# Point mutations in a minibinder against a CRP-like cAMP-binding protein

The surface this binder covered, on a CRP-like cAMP-binding protein from Gammaproteobacteria, was mostly helical, with aliphatic and aromatic side chains interspersed with some charged ones. The binder was a 66-residue miniprotein of three helices.

Target sequence: MRQLDGELLLDELGVDHLKNASTLGALSDQTIDYLMKKGRVYALRKGETLFEDGAPGDTFFIILKGSFSYYLPSNNRSEYIREFNFGMEIGFVSMIALIPRPGTAIASSDSYVLEVTTDLFYALHYERPLDFGVLLINLCRELARRILERQKRDNR

Starting binder: MTRLEQLLEEDAGNEVWQILKRLSKLAKRYVDAGYLPNPGEEDAKAVEEFLEIIDDLEDWYEKVKQ

The two are predicted to dock like this:
Amino acid sequence: MRQLDGELLLDELGVDHLKNASTLGALSDQTIDYLMKKGRVYALRKGETLFEDGAPGDTFFIILKGSFSYYLPSNNRSEYIREFNFGMEIGFVSMIALIPRPGTAIASSDSYVLEVTTDLFYALHYERPLDFGVLLINLCRELARRILERQKRDNR
Amino acid sequence: MTRLEQLLEEDAGNEVWQILKRLSKLAKRYVDAGYLPNPGEEDAKAVEEFLEIIDDLEDWYEKVKQ
């Protein structure tokens, strides 16, 4: 994957478009600009790996464009679990649960991602506490939704 | 020890960081438990606890934005 200039990508994608993301909703324009400037922004081509199972899990990603397929190791193979799309996060659970990546994320289309490091996440809570709270609410809602979606699938 | 684990063990941080600390403990507990060899039972409890954290975040937000 190739690192991009976050400020240039923000200009290309547009802040109003990014605010449609479930993770970035209700954040101020200034906070989105802050995240794009201080975070790491990457481009991935379809088929490229974002991270593999067992890798360090101390960051998370927000999908700015494109999609990712997520796999867990299962009995000498990788089992497809779900798709992640624009505005969703990948890897927040491993970061907050303090574990290595439990699975592998592979771009299923040409994609852009914002990497939020632990230090950026910590700095945000101090520098912009209101928007940190909004981000955390968005992330928690995403996690709860995923649990509910899995529960429906498993009850079938 | 991850960088986040170091920061969570520190005494510092504001009120919203303390709510994140609770979220991290919750997530770790469910991951350590194998997070649902029996998903119907643990999923319902997990959702309820995540909703409690969301409620506390919303209460904090309303208090601070004034």
């Amino acid at each position: 994957m190739r690192q991009l200039d976050g400020e240039l990508l923000l200009d290309e994608l547009g802040v109003d478009h990014l605010k449609n993301a479930s993770t970035l909703g209700a954040l101020s324009d200034q906070t989105i600009d802050y995240l794009m400037k201080k975070g790491r922004v990457y481009a991935l081509r379809k088929g490229e790996t974002l991270f593999e199972d067992g890798a360090p899990g101390d960051t998370f990603f927000i999908i700015l464009k494109g999609s990712f397929s997520y796999y867990l190791p299962s009995n000498n193979r990788s089992e497809y679990i779900r798709e992640f799309n624009f505005g969703m996060e990948i890897g927040f659970v491993s970061m907050i649960a303090l574990i290595p990546r439990p699975g592998t994320a592979i771009a299923s289309s040409d994609s852009y991602v914002l990497e939020v490091t632990t230090d950026l996440f910590y700095a945000l809570h101090y520098e912009r506490p209101l928007d940190f709270g909004v981000l955390l609410i968005n992330l928690c809602r995403e996690l709860a939704r995923r649990i509910l979606e899995r529960q429906k699938r498993d009850n079938r | 020890m991850t960088r986040l684990e170091q920061l969570l063990e520190e005494d510092a941080g504001n009120e919203v960081w303390q709510i994140l600390k609770r979220l991290s403990k919750l997530a770790k507990r469910y991951v350590d438990a194998g997070y649902l060899p029996n998903p119907g039972e643990e999923d319902a409890k997990a959702v309820e606890e995540f909703l409690e954290i969301i409620d506390d975040l919303e209460d904090w937000y309303e208090k601070v934005k004034q």

All the complexes were modelled, so both the structures and the binding outcomes were predictions rather than measurements. Each trial was compared with the baseline, meaning the best design up to that point.

## Trial 1: L8D

The binder was altered by L8D, and its predicted grip on the target loosened greatly. L8, in the first helix, had only grazed target L98, yet the aspartate variant could not be placed reliably on the target. A charge beside that hydrophobic residue probably cost more than so light a contact would suggest.

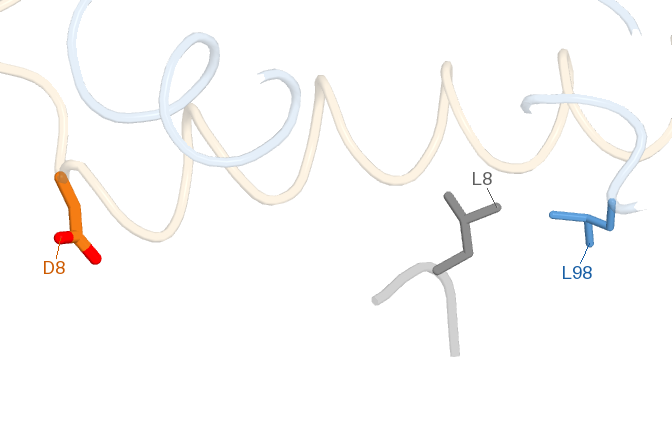
L8D near target L98, with the variant laid onto the baseline pose, the old side chain in gray, the new one in orange and target residues in blue. Dashes in these pictures mark polar contacts in a single prediction; the text goes by what most predictions agree on, which may be fewer bonds.

## Trial 2: W17S

The computed change in binding for W17S was a decrease. In the second helix, W17 had rested against target Y122, H125 and F132, whereas serine hardly reached Y122. Losing that broad ring surface was the likely cause, and a new hydrogen bond from binder D11 to target Y122 did not make up for it.

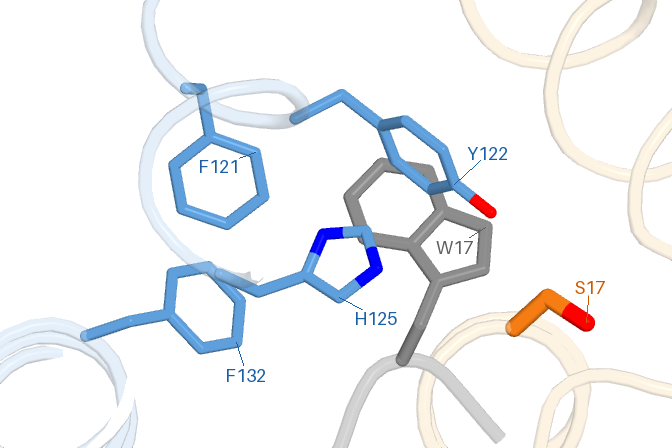
W17S with target F121, Y122, H125 and F132.

## Trial 3: S24F

The bottom line on S24F was much poorer predicted binding. S24, in the second helix, had hydrogen-bonded to the backbone of target I96. Phenylalanine lay against the same residue but had no hydroxyl to offer, which suggested that nonpolar bulk could not replace the bond.

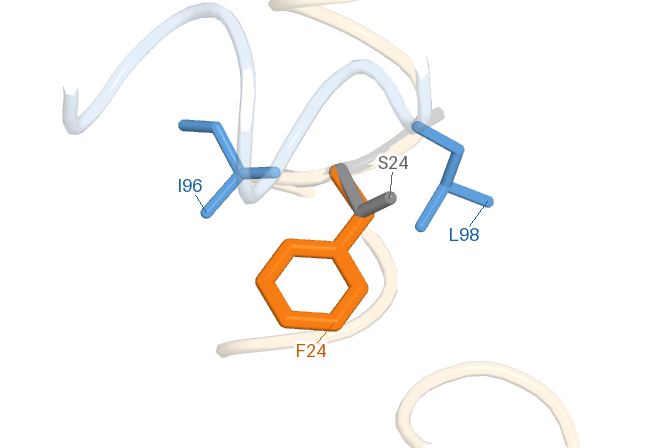
S24F with target I96 and L98.

## Trial 4: Y61W

Y61W was estimated to diminish binding. Like the tyrosine, tryptophan at this third-helix position leaned on target L130 and V134, and it added a hydrogen bond to the L130 backbone. However, neighbouring binder W60 lost its contact with target L130, so the larger ring may have disturbed the local fit.

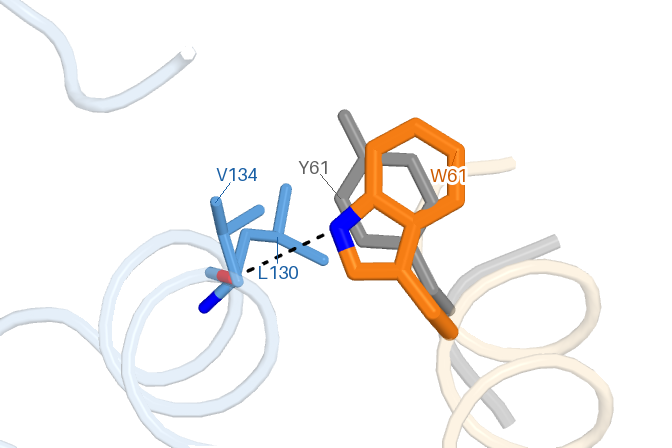
Y61W with target L130 and V134.

## Trial 5: L57M

Introducing L57M sharply lowered the predicted affinity. L57, in the third helix, had sat against target L136 and I137, and methionine kept those partners while also reaching target C140. The contacts did not explain so large a drop.

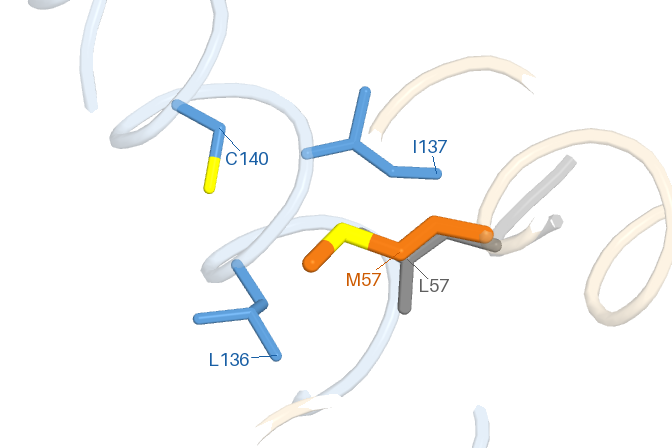
L57M with target L136, I137 and C140.

## Trial 6: V16W

Next to the baseline, the V16W variant was predicted to bind worse. V16, in the second helix, had touched target F132. Tryptophan spread across target P129, F132 and G133 and hydrogen-bonded to the P129 backbone. Binder V31 lost contact with target A97, but the reason for the decline was unclear.

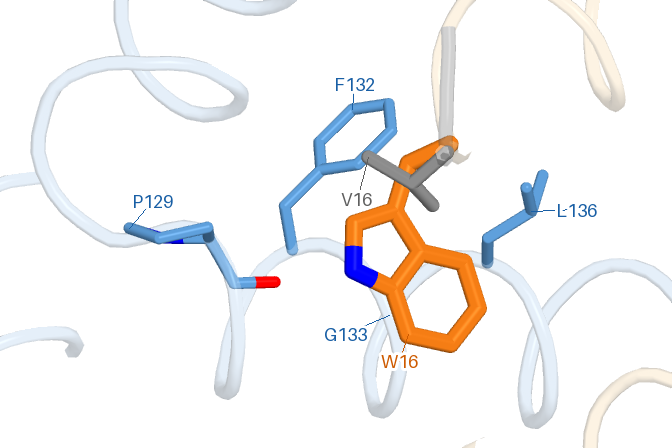
V16W with target P129, F132, G133 and L136.

## Trial 7: L57A

With L57A, the binder's modelled hold on the target weakened. Alanine kept the leucine's contact with target I137 but no longer reached L136, plausibly leaving that hydrophobic patch less well covered in this baseline.

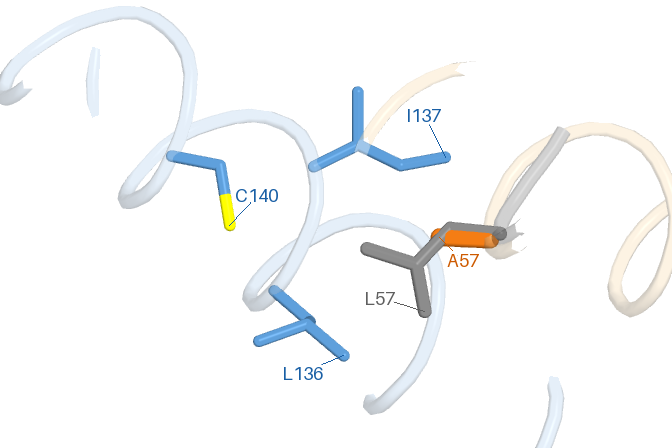
L57A with target L136, I137 and C140.

## Trial 8: G40S

For G40S, predicted binding went down. G40, in the third helix, had just brushed target Q151, and serine found no consistent partner. The hydrogen bond from binder N14 to the backbone of target H125 also disappeared, but the local contacts offered no clear explanation.

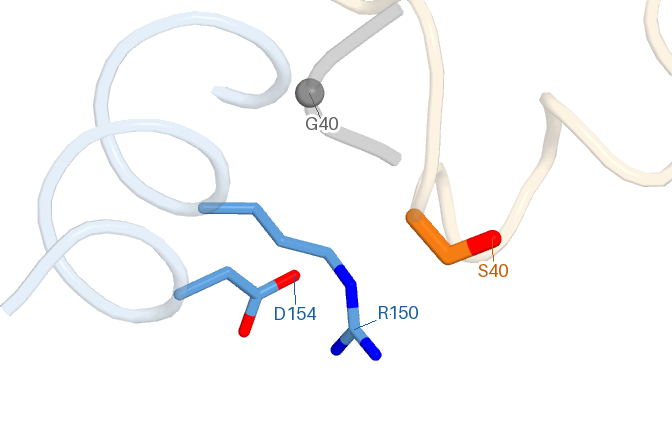
G40S near target R150 and D154, with the old binder laid onto the new pose.

## Trial 9: S24D

S24D came out with far poorer predicted binding. Serine had bonded to the backbone of target I96, while the aspartate variant had no dependable bound arrangement. Like phenylalanine, a charged aspartate cannot donate a side-chain hydrogen bond, so both results were consistent with a need for a small donor. The starting design remained the baseline.

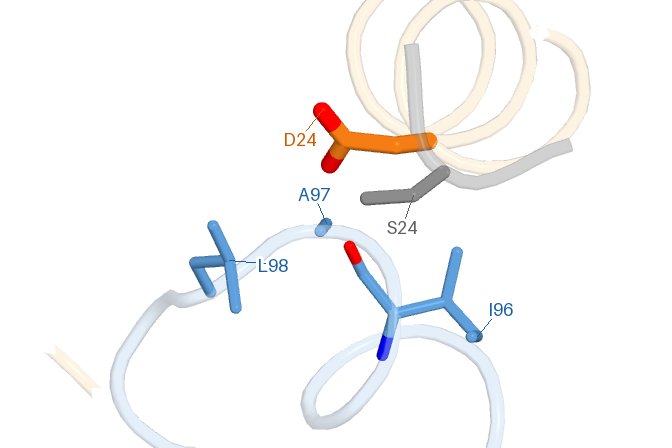
S24D with target I96, A97 and L98.

## Trial 10: V47Y

The modelling indicated that V47Y boosted binding. Valine, in the third helix, had contacted target I147 and L148, whereas tyrosine lay against A144 and L148. Binder Y30 took over target I147, and binder K28 met target I99. The larger side chain may have helped the helices settle across this nonpolar stretch. V47Y was carried forward.

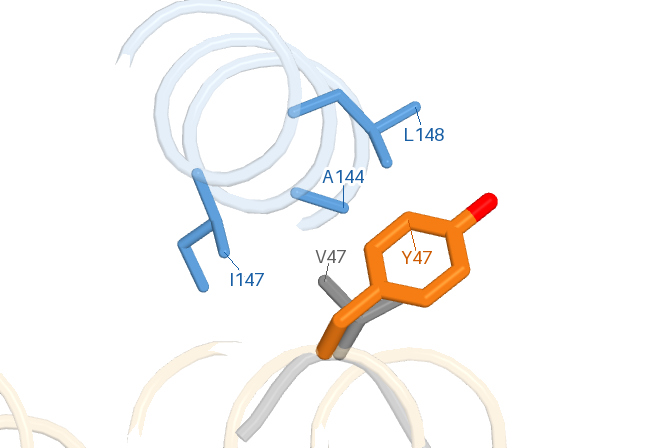
V47Y with target A144, I147 and L148.

## Trial 11: F50L

Adding F50L raised the predicted affinity. F50, a turn further along the third helix, had touched target L143 and I147. Leucine nestled against target C140, L143 and A144, and binder Y30 also reached L143. A smaller hydrophobic side chain apparently fitted this space better. The baseline became V47Y+F50L.

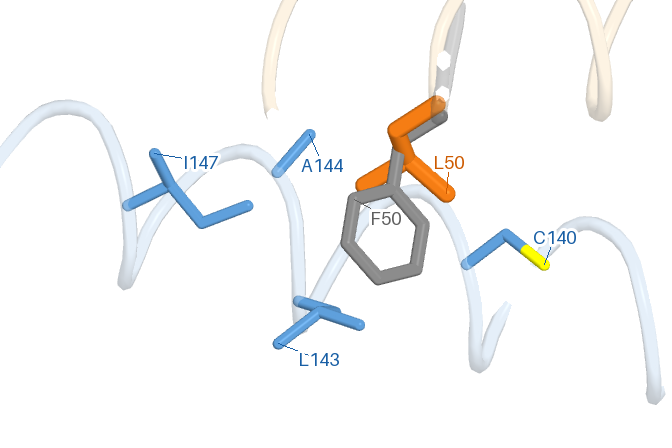
F50L with target C140, L143, A144 and I147.

## Trial 12: E58D

The E58D variant was expected to bind about as well as the baseline. E58, in the third helix, had formed a salt bridge with target R141, while the shorter aspartate only skimmed I137 and R141. The bridge seemed to add little, as is common when water competes for the charges. E58 stayed.

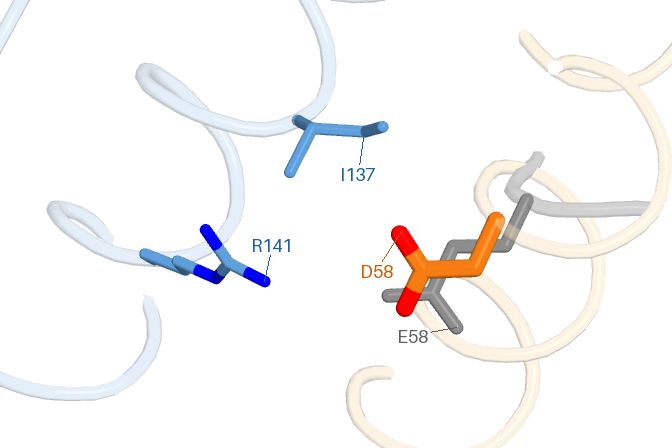
E58D with target I137 and R141.

## Trial 13: L57D

The L57D mutation greatly loosened the binder's computed grip. Leucine had covered target L136 and I137, but with aspartate no convincing complex emerged. Stripping water from a carboxylate to set it against those nonpolar side chains was probably too costly.

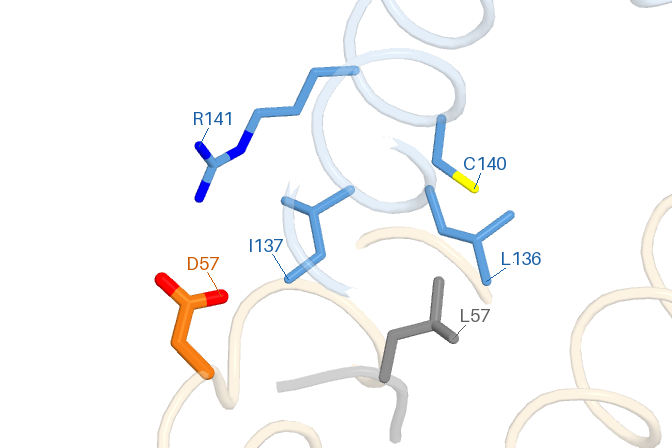
L57D near target L136, I137, C140 and R141, with the variant laid onto the baseline pose.

## Trial 14: L57S

The predicted change for L57S was essentially none. Serine kept the contact with target I137 and lost L136, while binder W60 gained a contact with target F132. Alanine had made the same local trade and fared worse, but on an earlier baseline. The intervening mutations or the W60 contact may have compensated, though neither idea was tested. L57 was retained.

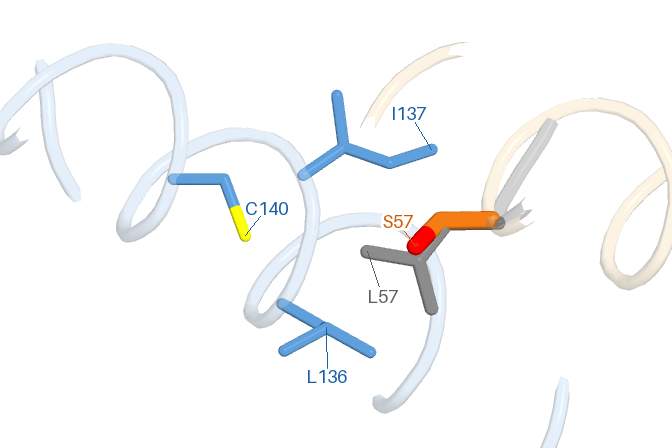
L57S with target L136, I137 and C140.

## Trial 15: D11N

The upshot of D11N was improved predicted binding. D11, in the first helix, had hydrogen-bonded to target Y122 and Y126, and asparagine kept only the bond to Y126. Binder W17 shifted its packing from target H125 to F121. A neutral amide may have been easier than a charge to accommodate among these aromatic rings. D11N joined the baseline.

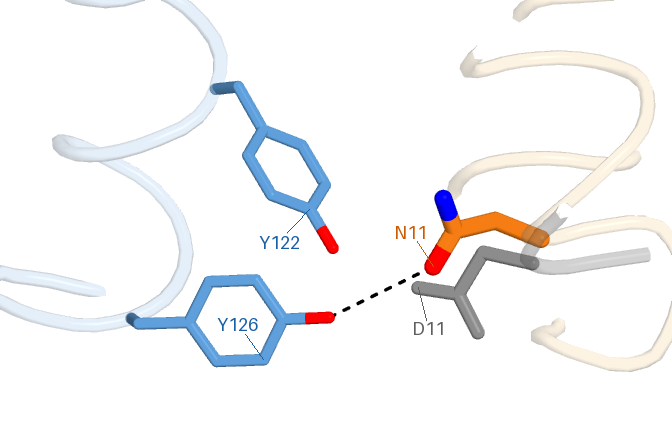
D11N with target Y122 and Y126.

## Trial 16: Y35F

Y35F was estimated to leave binding about unchanged. Y35, in the second helix, had made only glancing contact with target P102. Phenylalanine rested more fully on that loop residue, as did binder V31, but the extra contact appeared to matter little. Y35 was kept.

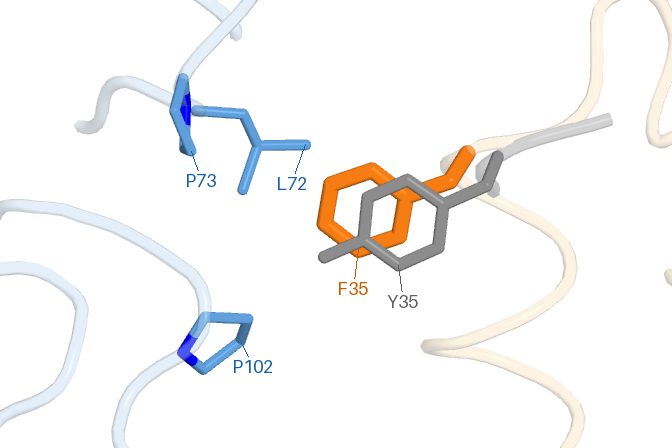
Y35F with target L72, P73 and P102.

## Trial 17: L50W

Introducing L50W lowered the predicted affinity steeply. Leucine had fitted against target C140, L143 and A144, whereas tryptophan touched L143 and I147, as phenylalanine had. Binder Y30 lost its contact with target L143 and its backbone hydrogen bond to target R150. The order of leucine, then phenylalanine, then tryptophan suggested that bulk crowded this site.

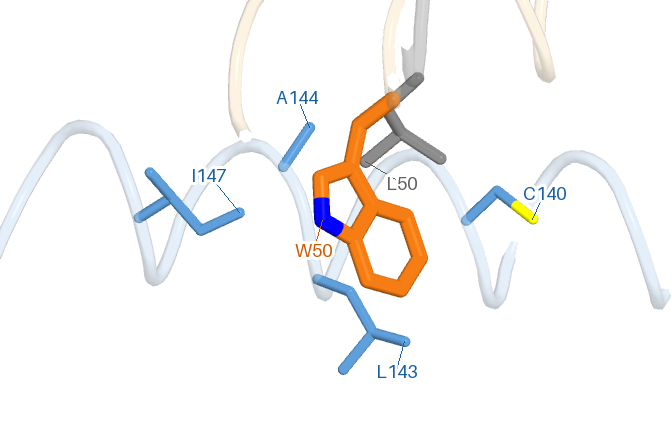
L50W with target C140, L143, A144 and I147.

## V47Y+F50L+D11N and what the target wanted

The best design carried V47Y+F50L+D11N. It was predicted to bind far better than the start, with a confidently modelled interface.

Final binder: MTRLEQLLEENAGNEVWQILKRLSKLAKRYVDAGYLPNPGEEDAKAYEELLEIIDDLEDWYEKVKQ

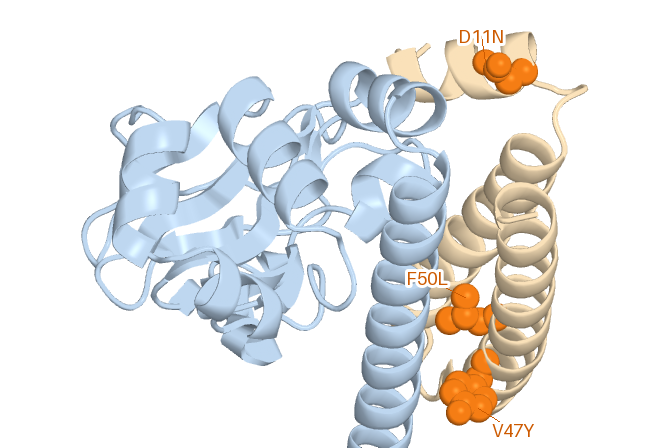
The whole final complex, with the target in pale blue, the binder in pale orange and the V47Y+F50L+D11N side chains as orange spheres.

The predictions favored a broad hydrophobic face drawn from all three binder helices. Binder L4, L8 and L23 covered the target region from F92 to L98, and a large aromatic at binder position 17 met target F121 and Y122. Against target C140 to L148, the preferred binder pair was tyrosine at 47 and a compact leucine at 50. The favored polar groups were a small hydrogen-bonding serine at 24, facing the backbone of target I96, and a neutral asparagine at 11, facing target Y126.

The predictions argued against aspartate at binder positions 8, 24 and 57, tryptophan at 16, 50 and 61, phenylalanine at 24, and serine at 17 and 40. Leucine was the safest choice at 57, where methionine and alanine fared worse, although serine matched it on a later baseline. Positions 35 and 58 tolerated conservative swaps. Overall, the models favored side chains matched to their site in size and polarity, and extra contacts alone were a poor guide.